The target was the DUF3887 domain-containing protein from Deinococcus wulumuqiensis, or possibly one domain of it.

Target sequence: MAGLALAGCAPRASQTQAALPVTPLGEPEYRALIAPFSEDLQALGVQVERASVYRYTGTAPDAFAQATREFYQRYPGFCPLQGGFFAAENRPVFLTLAARGTEIRGFVYDQAERPRLPFAYFEGRSRETLGPAVCPPREGR

Starting nanobody, numbered sequentially along the chain: QVQLVESGGGLVQPGRSLRLSCAASGYHSGFLYMAWYRQAPGKQRELVASITIVGSTNYADSVKGRFTISRDNGKNTVYLQMNSLKPEDTAVYYCNVGGGSYWGQGTQVTVSS

Structure prediction before any mutation:
Amino acid sequence: MAGLALAGCAPRASQTQAALPVTPLGEPEYRALIAPFSEDLQALGVQVERASVYRYTGTAPDAFAQATREFYQRYPGFCPLQGGFFAAENRPVFLTLAARGTEIRGFVYDQAERPRLPFAYFEGRSRETLGPAVCPPREGR
Amino acid sequence: QVQLVESGGGLVQPGRSLRLSCAASGYHSGFLYMAWYRQAPGKQRELVASITIVGSTNYADSVKGRFTISRDNGKNTVYLQMNSLKPEDTAVYYCNVGGGSYWGQGTQVTVSS
């Protein structure tokens, strides 16, 4: 599972869609993306353990929509939990979470750092199973 | 299983105030995101205000300075204080929690002389 996500290599074209063109980014860019949500995540009982951070290098005008679709397809056994926009005045940042038991997967997208268009997928754990007891299947379970 | 109970809507005169409440049950943890949306007849549902689990807020321009969102995390409850109401605030107001995952049935607010 680790590395699957991985650096610079978003989901495969084997599902009839091309891999996203990305450049891997590092810890400073991760900190800029996720740090604004650290207190919110801690209040929810979520600890982030690992992240992969990328810059979109393609030419599609809808990089956010493409990265979001990749997130939902990347973790087929995970139940969508909750998300939202955390808007500062000039900084619309999208954060969403999915879970399998106490395993957490997250997605963050911040368009404010042009031309870099950075986004991240992250992995972590929660202290408790979050959300309702039953989740609708995403993969025909 | 998750239930949202909205209250506080009604008919009021322009310039008056209302306070909406929405209590969430059937969910074990807090919600990262709680919000109020509204929908007027013939229009799309629009965000009115949102608040995060640590209290960071966002408002639609049309209500900024007049409406205040707040929450009580111990009760999983979100509030909307609506001051200086105008006829254009007339709508069904919906509670939303979990970033679009859970919606209330709505409460009518009518601002009319």

All structures and binding outcomes described here were computed, not measured.

Trial 1 introduced Ser29Gly, Gly30Asp and Leu32Glu in the nanobody's CDR1 and Gly99Ala in CDR3. Predicted binding was greatly reduced from that of the starting design, which remained the reference. Leu32 had rested against target Asp40, Leu44, Gln82 and Phe86, so glutamate may have put a negative charge between hydrophobic side chains and beside another acid. The variant could not be placed reliably, however, and any of the four mutations could have contributed.

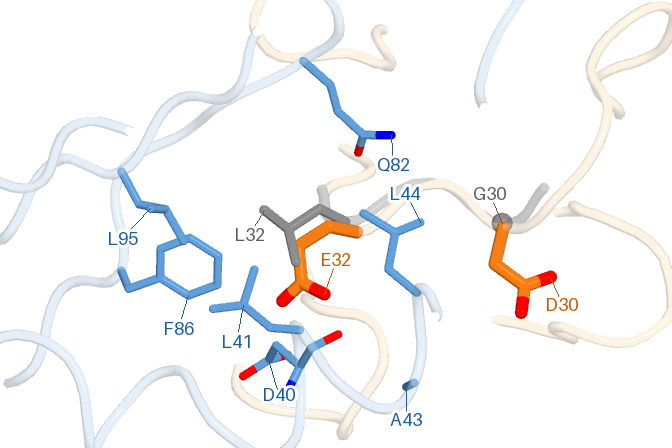
Leu32Glu and Gly30Asp overlaid on the reference pose near target Asp40, Leu44 and Phe86, with old side chains gray, new ones orange and target residues blue. The close-ups each come from a single predicted structure, whose polar contacts are dashed; only those that persist from model to model count as bonds in the text.

Trial 2 tested Gly30Arg alone, and the predicted effect was strongly negative. Gly30 had only grazed target Leu44 and Gln82, so lost contacts did not explain why the variant lacked a dependable pose. Glycine may have allowed a backbone shape that this version of CDR1 needed.

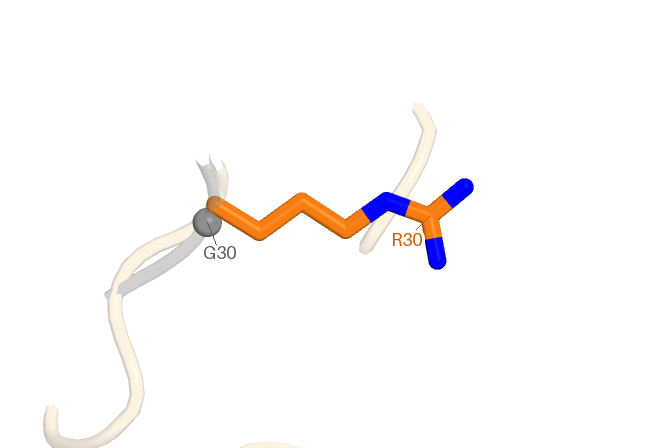
Gly30Arg overlaid on the reference pose, with no target residue near enough to draw.

Trial 3 paired Tyr33Leu in CDR1 with Val54Phe in CDR2 and ranked far worse. Tyr33 had lain against target Gly84. Val54 had contacted Glu39 and Asp40 on a target helix, with its backbone hydrogen-bonded to Asp40. A bulky ring might have displaced that backbone, though no clear binding mode emerged to show it.

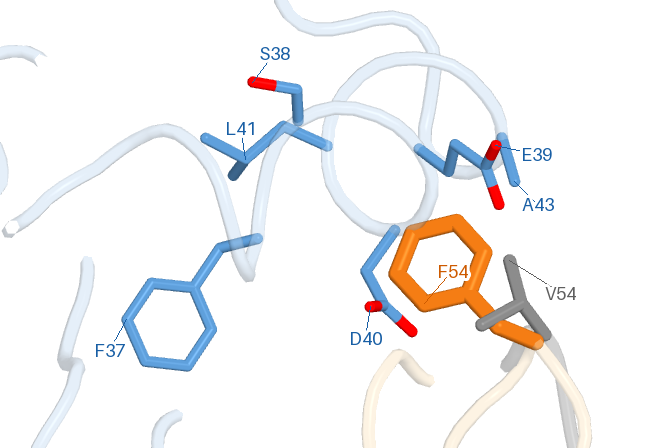
Val54Phe overlaid on the reference pose beside target Glu39 and Asp40.

In trial 4, Val54Phe came with Gly98Arg in CDR3, a pair predicted to be very harmful. Gly98 had sat at the edge of target Gln82 and Gly83, where its neighbor Gly99 made a backbone hydrogen bond. Arginine could have crowded this close approach, but the complex was too uncertain to separate that from the effect of Phe54.

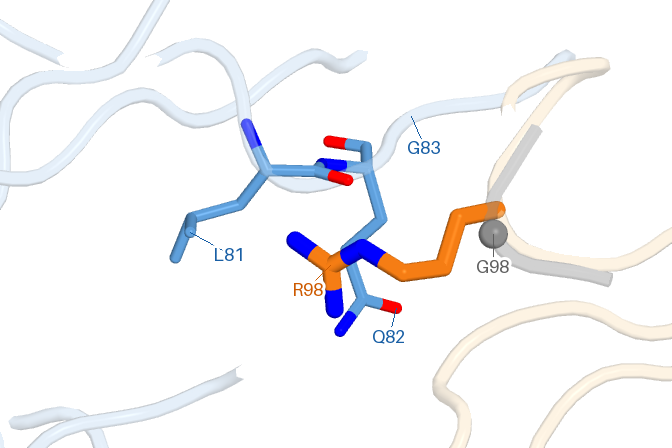
Gly98Arg overlaid on the reference pose near target Leu81, Gln82 and Gly83.

With Gly30Asn and Tyr33Arg in trial 5, predicted binding fell sharply and no trustworthy pose remained. The pair removed a flexible glycine and the aromatic ring covering target Gly84. A glycine exposes flat backbone, which plausibly suited a ring better than a charged chain.

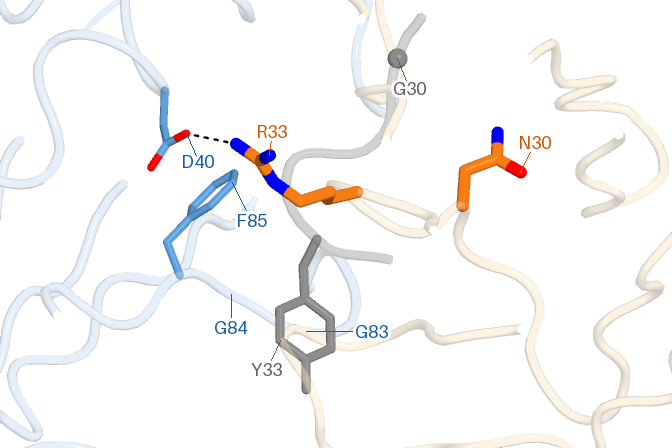
Tyr33Arg and Gly30Asn with target Asp40, Gly83, Gly84 and Phe85.

Trial 6 combined Ser29Ala, Leu32Phe, Thr52Ile and Ser101Ala, and ranked much worse. In CDR2, Thr52 had hydrogen-bonded to target Asp40 while touching Phe86, and isoleucine had no hydroxyl for that bond. Phenylalanine may also have been too large at position 32. Both explanations stayed tentative without a reliable model of the complex.

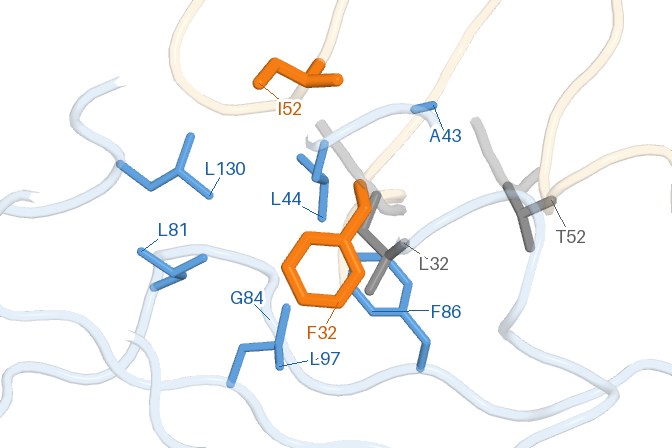
Leu32Phe and Thr52Ile with target Leu44, Phe86 and Leu97.

Trial 7 made the single CDR1 mutation His28Arg, and predicted binding improved. Histidine had merely brushed target Gly131. Arginine lay against Leu130, formed a backbone-to-backbone hydrogen bond with Gly131, and used its side chain to bond to the backbone of Gly131 and Pro132. Its reach and multiple hydrogen-bond donors probably suited the exposed carbonyls of this target loop. The variant became the reference.

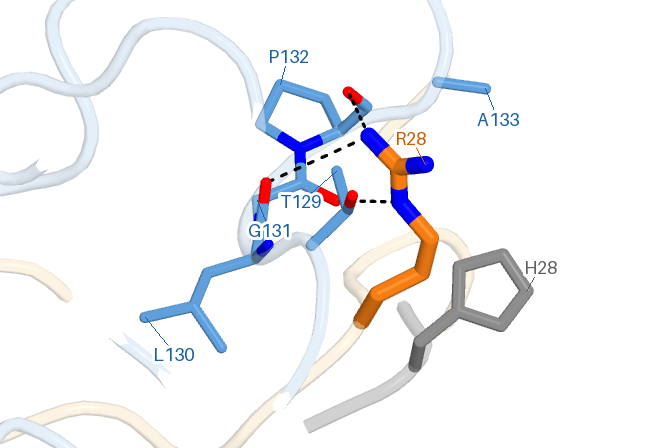
His28Arg beside the target loop from Thr129 to Ala133.

The predicted effect of Gly26Pro, Phe31Tyr, Val54Asp and Ser101Leu in trial 8 was strongly negative. Three of the replaced residues had made only glancing contact, whereas Val54 had sat against target Glu39 and Asp40. Repulsion between these acids and the new aspartate was a reasonable suspect, although the variant's placement was unresolved.

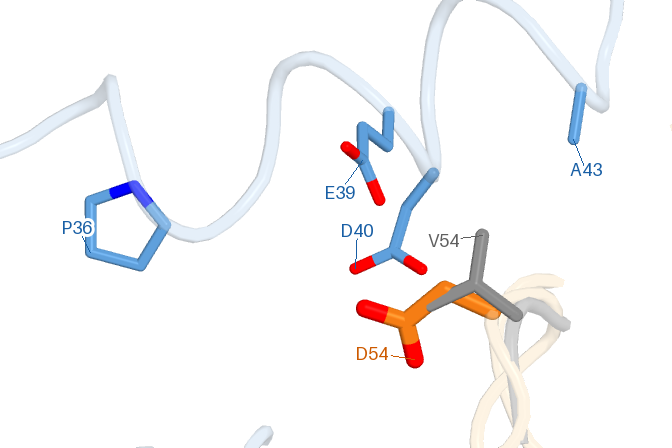
Val54Asp overlaid on the reference pose near target Glu39 and Asp40.

Trial 9 tried Ser29Gln with Ile53Lys, which greatly reduced predicted binding and left no convincing pose. Ser29 had touched target Leu130, and Ile53 in CDR2 had nestled against Asp40, Ala43 and Leu44. Lysine might have seemed a good partner for Asp40, but the nonpolar alanine and leucine probably favored isoleucine.

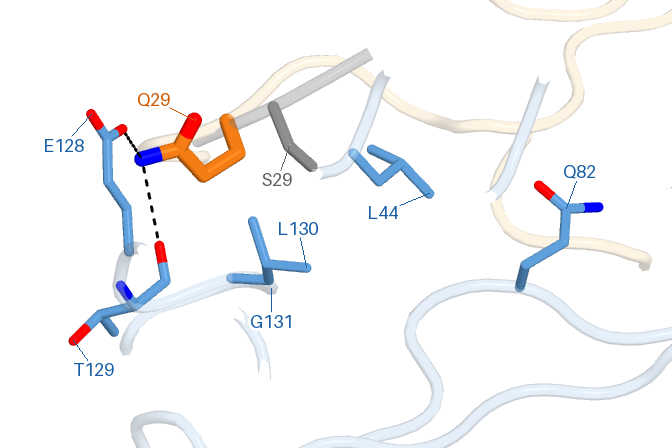
Ser29Gln near target Leu44, Gln82 and Leu130.

Arg28Asn, Val54Phe, Gly99Pro and Ser101Arg, tested in trial 10, ranked far below the reference. Asparagine was probably too short to reproduce the bonds from Arg28 to target Gly131 and Pro132. Proline, rigid and lacking a backbone NH, could have disrupted the pairing of Gly99 with target Gly83. The model settled on no clear arrangement.

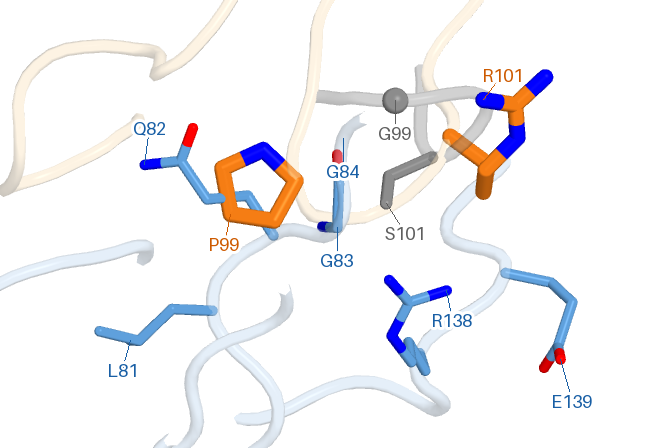
Ser101Arg and Gly99Pro overlaid on the reference pose near target Gln82, Gly83 and Gly84.

Trial 11 brought together Thr52Val and the CDR3 mutation Tyr102His, and was predicted to be very harmful. In this reference, Thr52 had touched target Phe86, while Tyr102 had only skimmed Leu81 and Pro132. Valine kept threonine's shape but lost its hydroxyl, and histidine shortened the aromatic side chain. Those modest contacts did not explain the loss of a credible pose.

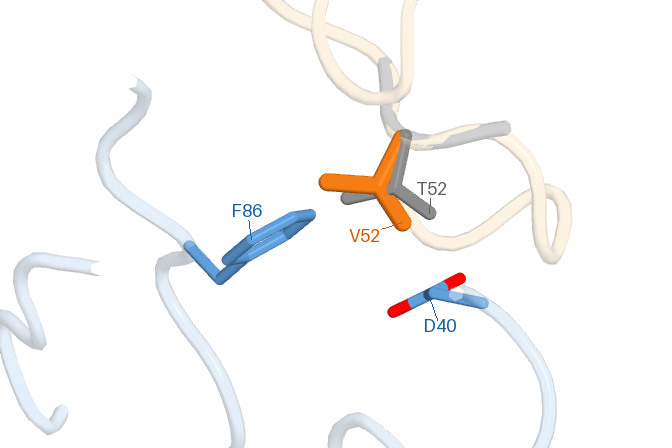
Thr52Val overlaid on the reference pose with target Asp40 and Phe86.

Trial 12 tested Leu32Ile, and predicted binding was essentially unchanged. Isoleucine retained the contacts with target Asp40, Leu44 and Gln82 and the backbone hydrogen bond to Gln82, while giving up Phe86 and Leu95. The site apparently accepted either aliphatic shape. The reference kept its leucine.

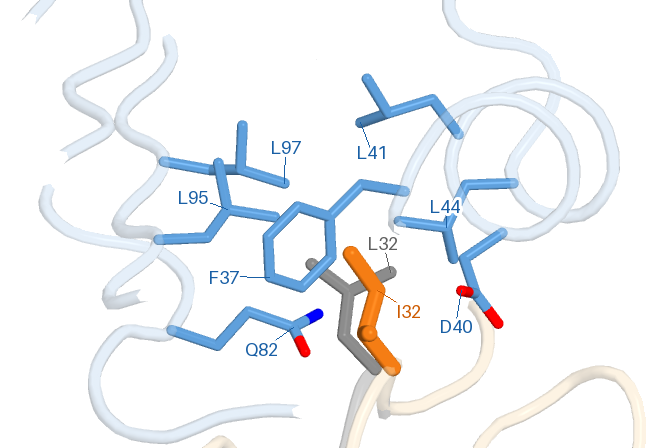
Leu32Ile among target Asp40, Leu44, Gln82 and Leu95.

Trial 13 carried Leu32Asp, Thr52Trp, Asn58Trp and Tyr102Val, and the predicted effect was severely negative. As in trial 1, an acid replaced the leucine in a largely hydrophobic site beside target Asp40. Two large rings also entered CDR2, where Thr52 had met target Phe86 and Asn58 had met Ala87. Charge or crowding could each have left the variant without a well-defined pose.

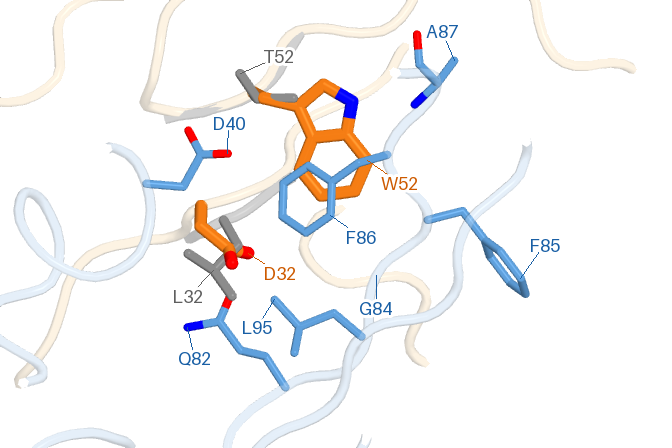
Leu32Asp and Thr52Trp overlaid on the reference pose near target Asp40, Phe86 and Ala87.

In trial 14, Ser29Gly, Leu32Ile, Asn58Leu and Gly100Asn together ranked better. Gly100 in CDR3 had made no lasting contact, but Asn100 formed a backbone-to-backbone hydrogen bond with target Gly83 and touched Gly84. Nanobody Tyr102 also gained a bond to the backbone of target Leu81. Leu58 kept the contact with Ala87, offering it a nonpolar partner, and Ile32 lay against Asp40, Leu44 and Phe86. Gly29 largely let go of Leu130. The added CDR3 bonds may have driven the gain, but no mutation could be credited alone. All four entered the reference.

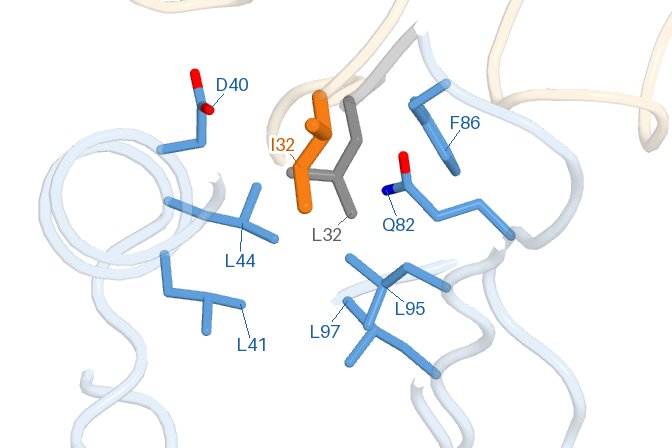
Leu32Ile with target Asp40, Leu44, Gln82 and Phe86.

Trial 15 returned to Gly30Arg, which this time was predicted to be harmless. Position 30 made a backbone hydrogen bond to target Gln82 with either residue. Elsewhere, Thr52 gained contact with target Phe86, and the backbones of Ile53 and Ser101 bonded to Asp40 and Gly83, respectively, without a net benefit. The contrast with trial 2 showed that the mutation's effect depended on its background, perhaps because Gly29 now supplied flexibility. The reference stayed as it was.

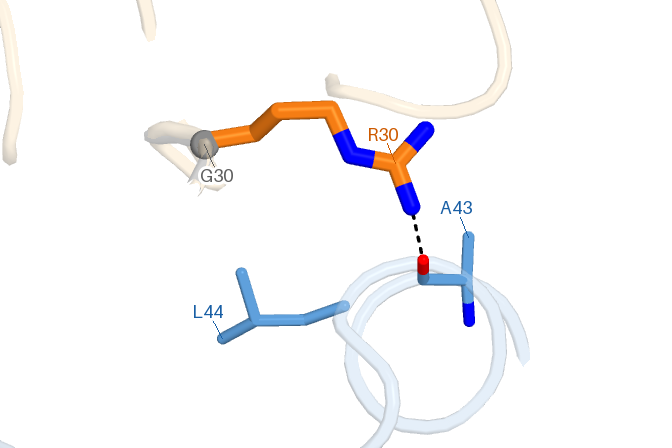
Gly30Arg near target Ala43 and Leu44.

Trial 16 joined Gly30Arg to Phe31Gly, and predicted binding was improved. The Arg30 side chain now hydrogen-bonded to the backbone of target Ala43. Phe31 had hardly reached Gln82, and Gly31 made no persistent contact. Arg28 gained packing against target Gly131 and Ala133, and Thr52 against Phe86, while Tyr27 lost its bonds to Leu81 and Gln82 and Ile32 lost its backbone bond to Gln82. Since Gly30Arg alone had been neutral, Phe31Gly made the difference in this setting, possibly by letting CDR1 rearrange. Both mutations were carried forward.

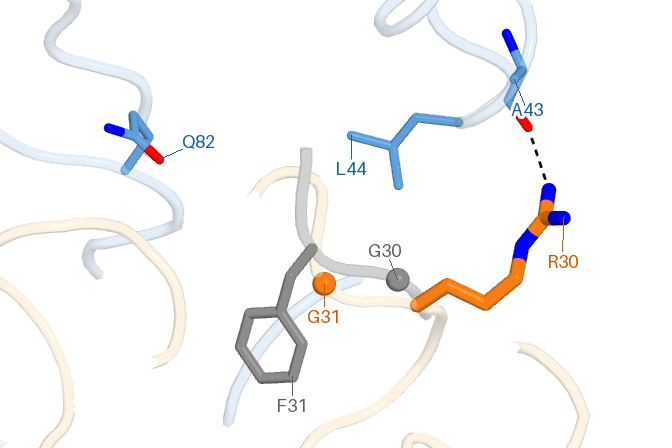
Gly30Arg and Phe31Gly with target Ala43, Leu44 and Gln82.

Trial 17 altered CDR2 with Ser50Tyr, Thr52Val, Val54Asp and Ser56Ala, and ranked far worse. The serines had been peripheral, near target Ala87 and Ala88. Valine removed the side-chain bond from Thr52 to target Asp40, and Asp54 again brought an acid to the site beside Glu39 and Asp40. These were plausible causes, though no reliable pose supported them.

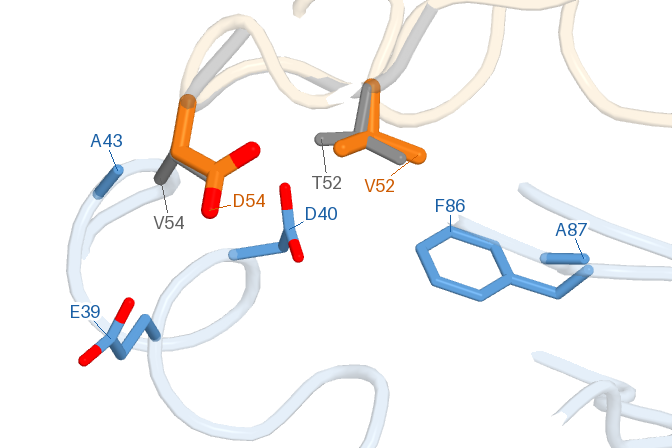
Val54Asp and Thr52Val overlaid on the reference pose near target Glu39, Asp40 and Phe86.

The best design came from trial 16 and carried His28Arg, Ser29Gly, Gly30Arg, Phe31Gly, Leu32Ile, Asn58Leu and Gly100Asn. It ranked far better than the starting nanobody, and its interface was predicted with confidence.

Final sequence: QVQLVESGGGLVQPGRSLRLSCAASGYRGRGIYMAWYRQAPGKQRELVASITIVGSTLYADSVKGRFTISRDNGKNTVYLQMNSLKPEDTAVYYCNVGGNSYWGQGTQVTVSS

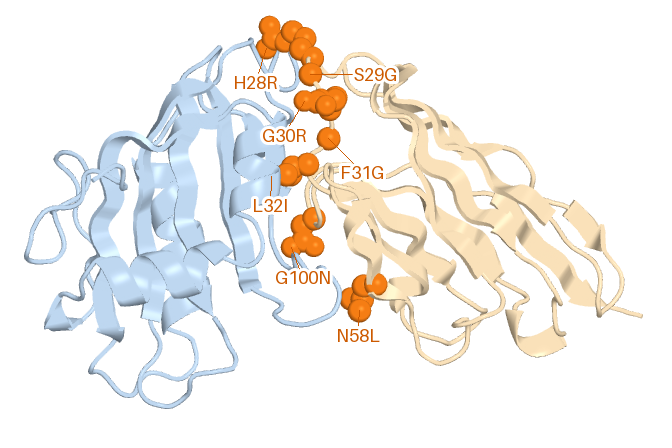
The final complex, with the target pale blue, the nanobody pale orange and side chains that differ from the start as orange spheres.

Against the target's Glu39–Leu44 helix and nearby Phe86, the predictions favored leucine or isoleucine at nanobody position 32, the hydroxyl of Thr52, and compact aliphatic side chains at 53 and 54, whose backbones bonded to Asp40. For the target's Thr129–Ala133 loop, they favored arginine at 28, the clearest single gain, with Tyr27 packed alongside. Arg30 reached the helix backbone, but was part of an improvement only with glycines at 29 and 31.

Along target Pro80–Ala87, the favored design used Tyr33 and Leu58 for packing, while Gly98, Asn100 and Ser101 bonded to the Gly83 backbone and Tyr102 to that of Pro80. Much of the predicted recognition thus rested on hydrogen bonds to target backbone.

The predictions disfavored variants with acids at 32 or 54, aromatic rings at 32, 52 or 54, lysine at 53, or replacements for Tyr33, Thr52, Gly98 or Gly99. Each of those mutations came with others, so they were reasons for caution rather than individually established penalties.